The starting design is an antibody Fv, modelled against the largely helical DUF3310 domain-containing protein of Sporolactobacillus shoreae.

Target: MKTDISAPSYYTSGSIETWDFIIDKHLDFLEGNIVKYVVRWKEKNGVEDLKKARVYLDKLIKEAEKVGDGS

Starting design: VH: EVQLVESGGNLVQPGGSLRLSCEVSGFDITTYAMSWVRQAPGQGLEWLSIILDEDDIFYAESVKDRFTISRPDSKNTLYLQMNSLRAEDTGTYFCARNSRRRITEMDVWGQGTTVTVSS VL: DIQMTQSPSSLSASVGDRVTITCQASQDISDYLNWYQQKPGKAPKLLIYGASNLHTGVSSKFSGSGSGTHFTLTISSLQPEDIATYYCQQGLSILSSFGGGTKVEIK

Predicted starting complex, target first:
């Protein structure tokens, strides 16, 4: 366990802590960006962040469909 | 084929500015984090900066506020703007692609471009 | 700040020798440790990611081990093409850092 998160909140913490969390949880780049935008949208860019999360989710689905189709 | 090609290294005086370019081919630059790493002559590697997307850019303390990483949407090119250059900024500058799987490992590297800061 | 300390800073060994390089982190970094090879005059090349996983196309003569704060890179049989400087890098934090490097030469 690397982090003590008793102080920071994902709404008010810098983006370093978010990416350190993403890395610690073994999320890849696409998964991490989905989580980043979903965590922050209410405090940052609202619906625009949700649209960004959707873009990354669509990319992730395409990658997952390639693996499934290849079987 | 995945390739990274740095350019823009030059001789420059202290206090000067320089812009490095890294042209990428073989992948969509917007689906990876990208880093700059430098190496002073005869010295080790020093991580300088990473761009994860337009909102998430981080710098080593040694270059914070002097260097700016950027990745304009339409160019498939990574940039490093270097201002207020000092003699200790002399070295070879590499761009690198970070892997998707663990984000911070750098799985593809360019060959580097040399910056010399000297009177 | 996570500091990475490599040892030795340089070594010289005979062709065919087993070579071990160590890397120590200032705090627990789990298995977030990567190894790079840099041959003279060349760019670094990823060898090992996640402490022990070979990157695509890397020879199985290289192996990595460790977790937490202590890590090793092993070259099973040193050859002339392995003359290089080897770097560890912690990848636990987005603010990454490298070890000081280990220069490997042949006697």
């Amino acid at each position: 366990m690397k982090t003590d998160i008793s102080a920071p909140s994902y709404y008010t913490s810098g983006s370093i802590e978010t990416w350190d969390f993403i890395i610690d949880k073994h999320l890849d780049f696409l998964e991490g960006n989905i989580v980043k935008y979903v965590v922050r949208w209410k405090e940052k860019n609202g619906v625009e962040d949700l649209k960004k999360a959707r873009v990354y989710l669509d990319k992730l689905i395409k990658e997952a469909e390639k693996v499934g189709d290849g079987s | 084929e995945v390739q990274l090609v740095e350019s823009g290294g030059n001789l420059v005086q202290p206090g000067g500015s320089l812009r490095l370019s890294c042209e990428v081919s073989g992948f969509d630059i917007t689906t990876y984090a990208m880093s700059w790493v430098r190496q002073a002559p005869g010295q080790g590697l020093e991580w300088l900066s990473i761009i994860l997307d337009e909102d998430d850019i981080f710098y080593a303390e040694s270059v914070k506020d002097r260097f700016t990483i950027s990745r304009p949407d339409s160019k498939n090119t990574l940039y490093l703007q270097m201002n207020s250059l000092r003699a200790e900024d002399t070295g070879t500058y590499f761009c690198a692609r970070n892997s998707r799987r663990r984000i911070t490992e750098m799985d593809v590297w360019g060959q580097g471009t040399t910056v010399t800061v000297s009177s | 700040d996570i500091q990475m300390t490599q040892s030795p800073s340089s070594l010289s060994a005979s062709v065919g020798d087993r070579v071990t390089i160590t890397c120590q982190a200032s705090q627990d970094i789990s298995d977030y440790l990567n190894w790079y090879q840099q041959k003279p005059g060349k760019a670094p090349k990823l060898l090992i990611y996640g402490a022990s996983n070979l990157h695509t196309g890397v020879s199985s003569k290289f192996s990595g081990s460790g977790s937490g704060t202590h890590f090793t890179l092993t070259i099973s049989s040193l050859q002339p093409e392995d003359i290089a400087t080897y770097y560890c890098q912690q990848g636990l934090s987005i603010l990454s850092s490298f070890g000081g490097g280990t220069k490997v030469e042949i006697k």

The acidic CDR-H2 loop faces the target's Lys36, Arg40 and Lys52, while CDR-H3 and the light chain cover its Ile16, Trp19, Ile23 and Phe29. All structures here are computed, and the binding outcomes are predictions drawn from them, not measurements.

Numbering runs sequentially along each chain, and residues without a chain label belong to the target. Each mutant is compared with the parent, the best design so far.

## Mutant 1: CDR-H2 and CDR-H3

The swaps are heavy-chain Phe58Leu and Ile103Leu. The phenylalanine rests on Ser15, Ile16 and Trp19, the isoleucine on Trp19, Ile23, Asp28 and Phe29. The predicted outcome is essentially no change, so the parent stays. The first leucine keeps only Ile16, while the second loses just Asp28. New hydrogen bonds elsewhere, to Tyr56 and Asp20, may offset the lost packing.

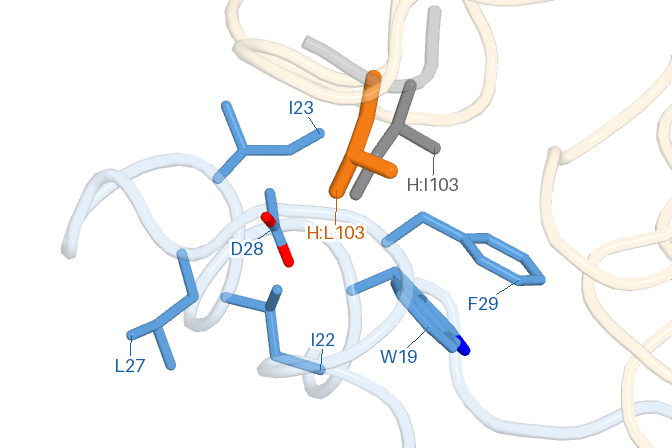
Heavy-chain Ile103Leu near Trp19, Ile23 and Phe29, with the old side chain gray, the new one orange and target residues blue. Throughout, dashed lines are the polar contacts of just the one model drawn; some don't hold up in repeat predictions, and the text doesn't count them.

## Mutant 2: CDR-H1 and CDR-H2

Heavy-chain Thr30Tyr and Glu54Tyr replace a threonine that grazes Phe29, Tyr56 and Lys59, and a glutamate salt-bridged to Lys52. Against the parent, this mutant is predicted to be worse. It has no reliable placement, so its contacts are unknown. Losing a charge pair or fitting in two large rings could be the cost.

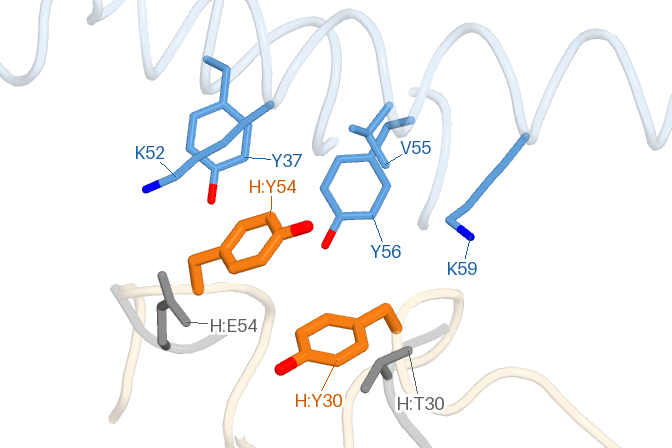
Heavy-chain Glu54Tyr and Thr30Tyr near Lys52, Tyr56 and Lys59.

## Mutant 3: three heavy-chain sites and CDR-L1

Heavy-chain Leu52Val, Arg102His and Ile103Phe join light-chain Asp28Glu. The leucine lies against Trp19 and Phe29, the arginine skims Ile23 and His26, the isoleucine covers the patch around Trp19, and the aspartate has no lasting contact. These swaps make a binder predicted to match the parent, which stays. The valine makes only faint contacts, but the phenylalanine holds Trp19 and Phe29, perhaps preserving enough nonpolar cover.

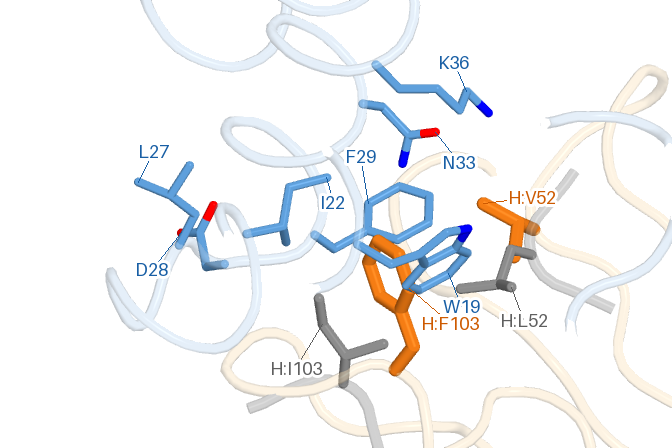
Heavy-chain Ile103Phe and Leu52Val near Trp19, Phe29 and Asn33.

## Mutant 4: CDR-H2 and CDR-L1

Heavy-chain Asp53Leu replaces a salt bridge to Lys36 and a hydrogen bond to Tyr37, while light-chain Ile29Thr alters a residue with no steady partner. The expected outcome is a decline in binding. No dependable complex emerges. Leucine can make neither polar bond, which is a likely cause, though the light-chain swap may contribute.

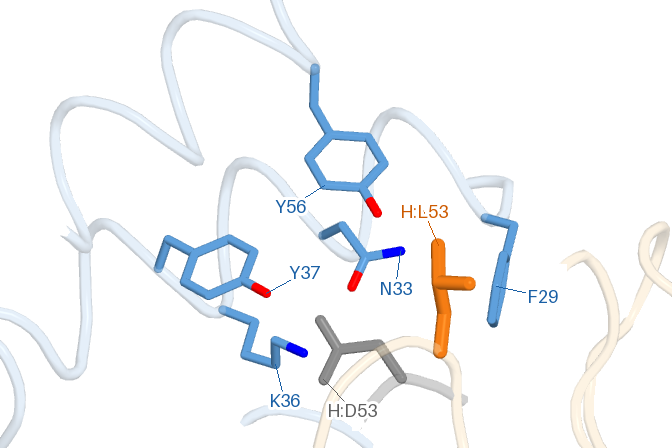
Heavy-chain Asp53Leu near Lys36, Tyr37 and Tyr56.

## Mutant 5: CDR-H2 and CDR-L3

Heavy-chain Phe58Leu again removes the ring lying on Ser15, Ile16 and Trp19, now with light-chain Leu92Tyr at a site brushing Asp20 and Ile23. The prediction is better, and this becomes the parent. The new leucine keeps Ile16, the tyrosine stays peripheral, and light-chain Ser93 gains a hydrogen bond to Asp20. That bond also appears in mutant 1, and some packing is lost, so the contacts do not readily explain the gain.

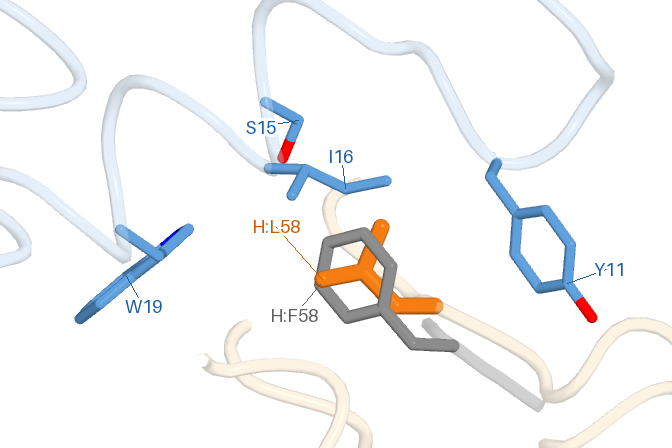
Heavy-chain Phe58Leu near Ser15, Ile16 and Trp19.

## Mutant 6: CDR-H1 and CDR-H2

Heavy-chain Tyr32His and Leu52Ile change a tyrosine just reaching Phe29 and a leucine resting on Trp19. Together they make a better predicted binder, and both carry forward. Each new residue keeps its predecessor's contact. Elsewhere, heavy-chain Arg100 gains Leu30 and heavy-chain Ile103 regains Ile23, while some packing on Phe29 and Asp28 goes. The benefit may be indirect, through the seating of CDR-H3.

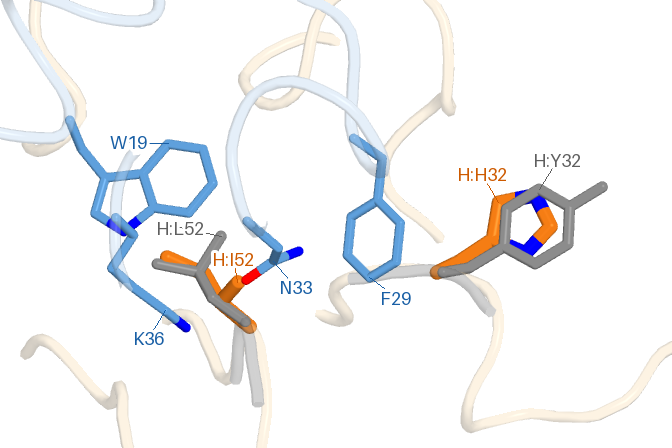
Heavy-chain Leu52Ile and Tyr32His near Trp19 and Phe29.

## Mutant 7: CDR-H1 and CDR-H3

Heavy-chain His32Tyr and Thr104Ser alter residues in glancing contact with Phe29 and Ile23, respectively. The computed outcome is a decline. Both light contacts persist, but heavy-chain Arg100 loses Leu30 and light-chain Ser93 loses its bond to Asp20. Residues at the edge may thus help position their neighbours.

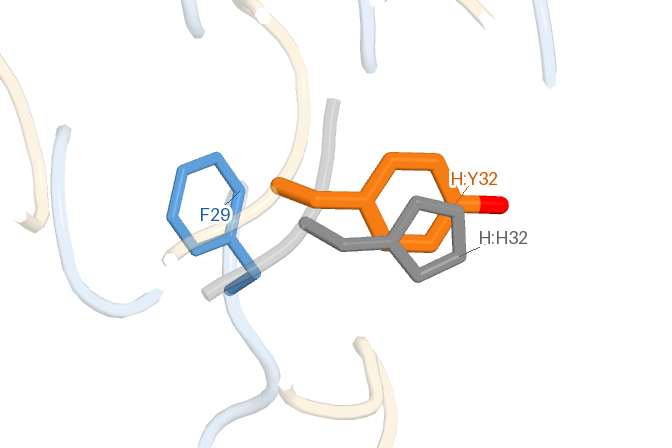
Heavy-chain His32Tyr near Phe29.

## Mutant 8: CDR-H1, CDR-H2 and CDR-L3

Heavy-chain Thr30Ser and Asp56Asn come with light-chain Ser93Ile and Ile94Val. The threonine grazes Phe29. The aspartate salt-bridges Lys36 and hydrogen-bonds to Ser15 and Trp19. The serine bonds to Asp20, as does the backbone of the isoleucine, whose side chain covers Ile16, Trp19 and Ile23.

Against the parent, the prediction is far worse. The binder finds no convincing position. Removing a charge, a hydroxyl and some nonpolar bulk together may weaken several anchors at once.

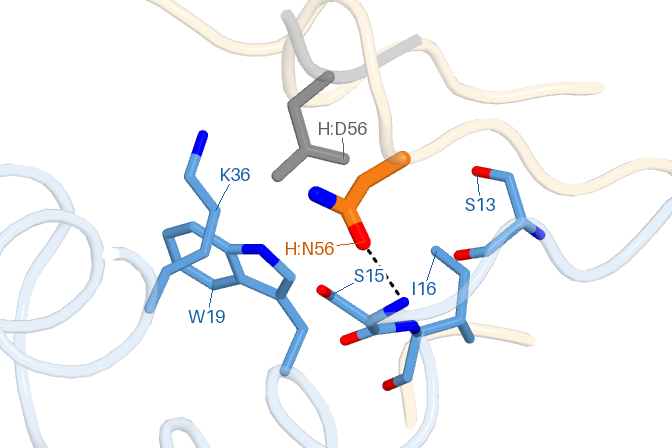
Heavy-chain Asp56Asn near Ser15, Trp19 and Lys36.

## Mutant 9: CDR-H3, CDR-L1 and CDR-L3

Heavy-chain Arg100Ile and Ile103Glu accompany light-chain Tyr32His and Tyr92Leu. The arginine lies on Phe29 and Leu30, bonds backbone to backbone with Phe29 and salt-bridges Glu63. The isoleucine covers Trp19 and Ile23. Light-chain Tyr32 packs against and hydrogen-bonds to Ile23 and His26, while light-chain Tyr92 skims Asp20, Ile23 and Asp24.

These swaps make a much poorer predicted binder, with no trustworthy model of the complex. Plausible causes are the lost charge pair and a carboxylate facing a nonpolar patch.

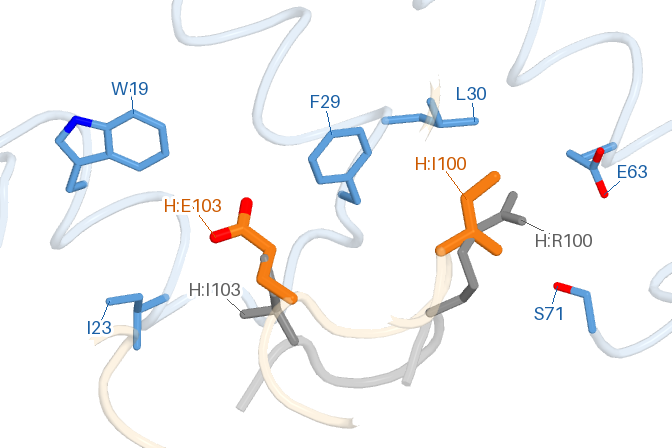
Heavy-chain Arg100Ile and Ile103Glu near Trp19, Ile23, Phe29 and Glu63.

## Mutant 10: CDR-H2 and CDR-L3

Heavy-chain Asp56Leu replaces the partner of Ser15, Trp19 and Lys36, and light-chain Leu95Phe enlarges a residue sitting on Ile16. The predicted outcome is a steep decline. The placement is too uncertain to read contacts. As in mutant 8, the carboxylate beside Lys36 is gone, a likely cause, although the added ring might also crowd Ile16.

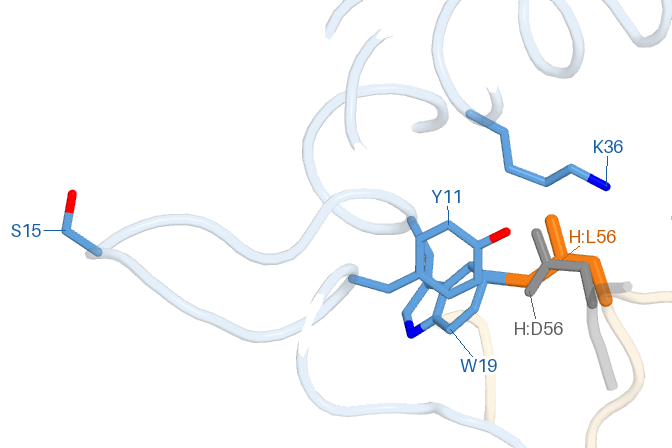
Heavy-chain Asp56Leu near Ser15, Trp19 and Lys36.

## Mutant 11: CDR-H1, CDR-H3 and CDR-L1

Heavy-chain Thr31Tyr, Arg102Leu and Ile103Leu join light-chain Tyr32Ser. The threonine brushes Phe29, the arginine brushes His26, the isoleucine covers Trp19 and Ile23, and the tyrosine bonds to Ile23 and His26. The mutant is predicted to be equivalent, so the parent stays.

Heavy-chain Tyr31 now lies against Leu30, Lys59 and Glu63, and heavy-chain Leu103 against Trp19 and Phe29. The other two only graze Ile23. Gains at one edge may balance losses at the other.

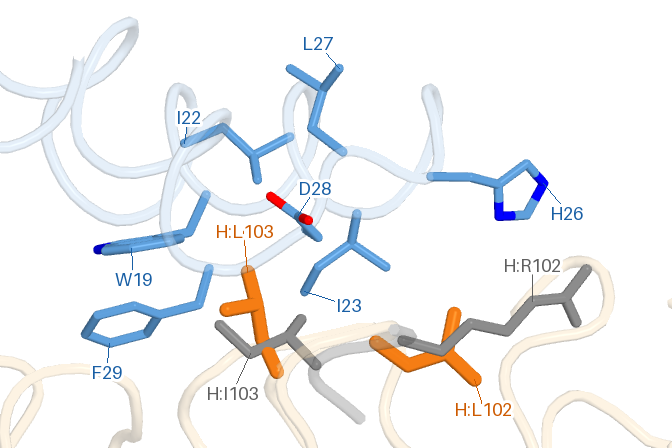
Heavy-chain Ile103Leu and Arg102Leu near Trp19, Ile23, His26 and Phe29.

## Mutant 12: CDR-H2, CDR-H3 and CDR-L3

Heavy-chain Asp55Glu, Asp56Thr and Ile103Thr come with light-chain Leu95Gln. The first aspartate bonds to Tyr37, Arg40 and Lys52, the second to Ser15, Trp19 and Lys36. The isoleucine covers Trp19 and Ile23, and the leucine Ile16. The result is expected to be a far poorer binder.

The binder shifts. Heavy-chain Glu55 keeps both salt bridges, but heavy-chain Thr56 offers Lys36 only a hydrogen bond. Heavy-chain Thr103 makes faint contacts and the glutamine leaves Ile16. Both charge pairing and nonpolar packing probably suffer.

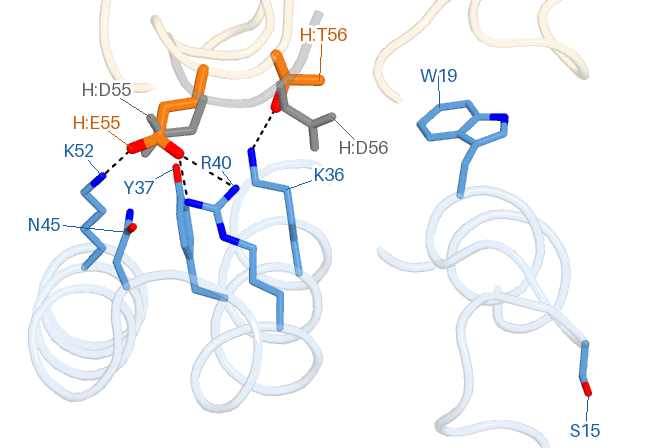
Heavy-chain Asp55Glu and Asp56Thr near Lys36, Arg40 and Lys52.

## Mutant 13: CDR-H1 and CDR-L3

Heavy-chain His32Tyr, at the site skimming Phe29, is paired with light-chain Ser93Arg, which replaces a hydrogen-bond partner of Asp20. The computed outcome is little change, and neither is kept. The arginine packs on Asp20 and forms a salt bridge, while the tyrosine still skims Phe29. As in mutant 7, heavy-chain Arg100 loses Leu30, which may cancel a gain.

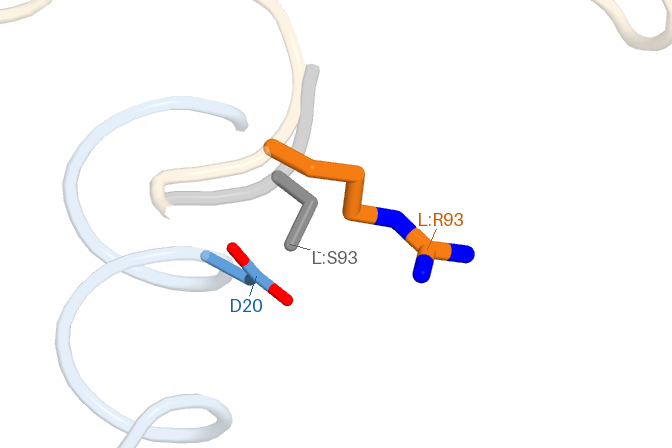
Light-chain Ser93Arg near Asp20.

## Mutant 14: CDR-H1, CDR-H3, CDR-L1 and CDR-L3

Heavy-chain Thr31Asp and Arg102Tyr replace residues grazing Phe29 and His26, respectively. Light-chain Tyr32Asn removes the ring bonded to Ile23 and His26, and light-chain Ser93Arg replaces the serine bonded to Asp20. Against the parent, the prediction is better, and all four carry forward.

The aspartate salt-bridges Lys59 and the arginine salt-bridges Asp20. The asparagine only brushes Ile23, the new tyrosine has no stable partner, and heavy-chain Ile103 regains Phe29. The added charge pairs may outweigh the lost bonds, though no swap can be credited alone.

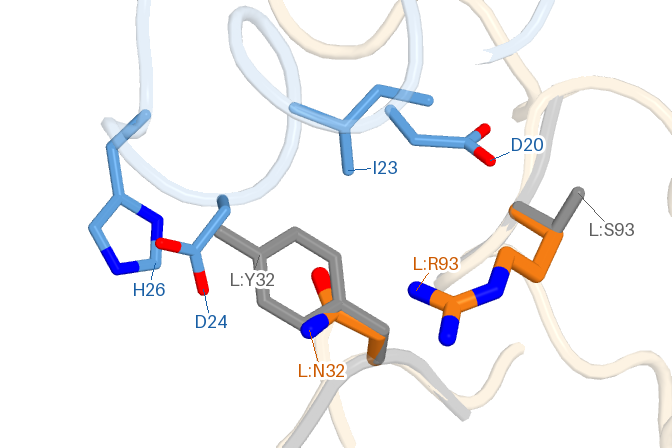
Light-chain Tyr32Asn and Ser93Arg near Asp20, Ile23 and His26.

## Mutant 15: CDR-H2

Heavy-chain Asp55Tyr and Asp56Thr replace one aspartate bonded to Tyr37, Arg40 and Lys52 and another bonded to Trp19 and Lys36. They make a much poorer predicted binder. The tyrosine merely leans on Lys52, and the threonine hydrogen-bonds to Lys36. The binder moves, and CDR-L3 loses Ile16 and its backbone bond to Asp20, suggesting that these acids help hold the whole Fv in place.

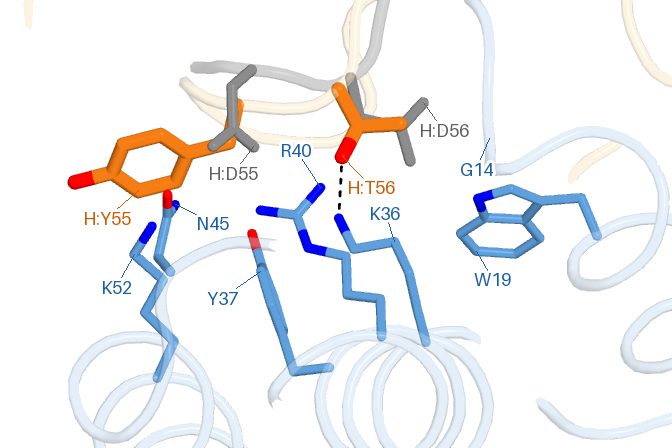
Heavy-chain Asp55Tyr and Asp56Thr near Lys36, Arg40 and Lys52.

## What the predictions favor

The best design is mutant 14, which also carries the swaps of mutants 5 and 6. It is predicted to bind far better than the start, with moderate confidence in the modelled interface.

Final design: VH: EVQLVESGGNLVQPGGSLRLSCEVSGFDITDHAMSWVRQAPGQGLEWLSIIIDEDDILYAESVKDRFTISRPDSKNTLYLQMNSLRAEDTGTYFCARNSRRYITEMDVWGQGTTVTVSS VL: DIQMTQSPSSLSASVGDRVTITCQASQDISDNLNWYQQKPGKAPKLLIYGASNLHTGVSSKFSGSGSGTHFTLTISSLQPEDIATYYCQQGYRILSSFGGGTKVEIK

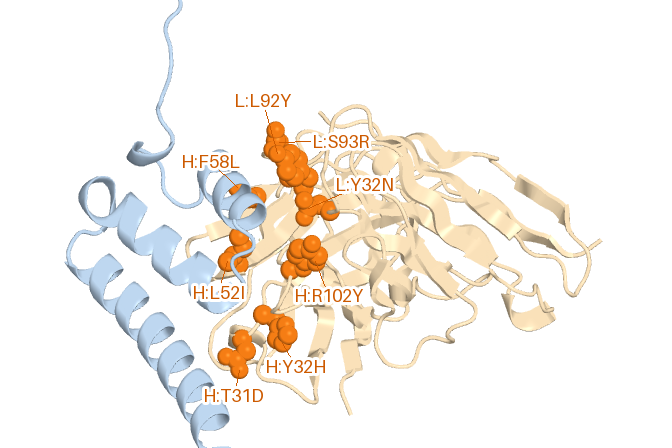
The whole final complex, with the target pale blue, the binder pale orange and side chains that differ from the start as orange spheres.

The predictions favor aspartates at heavy-chain 53, 55 and 56, facing Lys36, Arg40 and Lys52. Every mutant lacking heavy-chain Asp56 fares far worse, though each carries other swaps.

The patch of Ile16, Trp19, Ile23 and Phe29 appears to want nonpolar side chains at heavy-chain 52 and 103 and light-chain 94 and 95. At heavy-chain 103, leucine and phenylalanine seem tolerated, whereas glutamate and threonine occur only in much poorer mutants.

Around that patch, the favored design pairs opposite charges: heavy-chain Asp31 with Lys59, heavy-chain Arg100 with Glu63, and light-chain Arg93 with Asp20. Heavy-chain 102 and light-chain 32 look more permissive. The predictions argue most strongly against neutralizing the CDR-H2 acids or putting polar side chains on the nonpolar patch.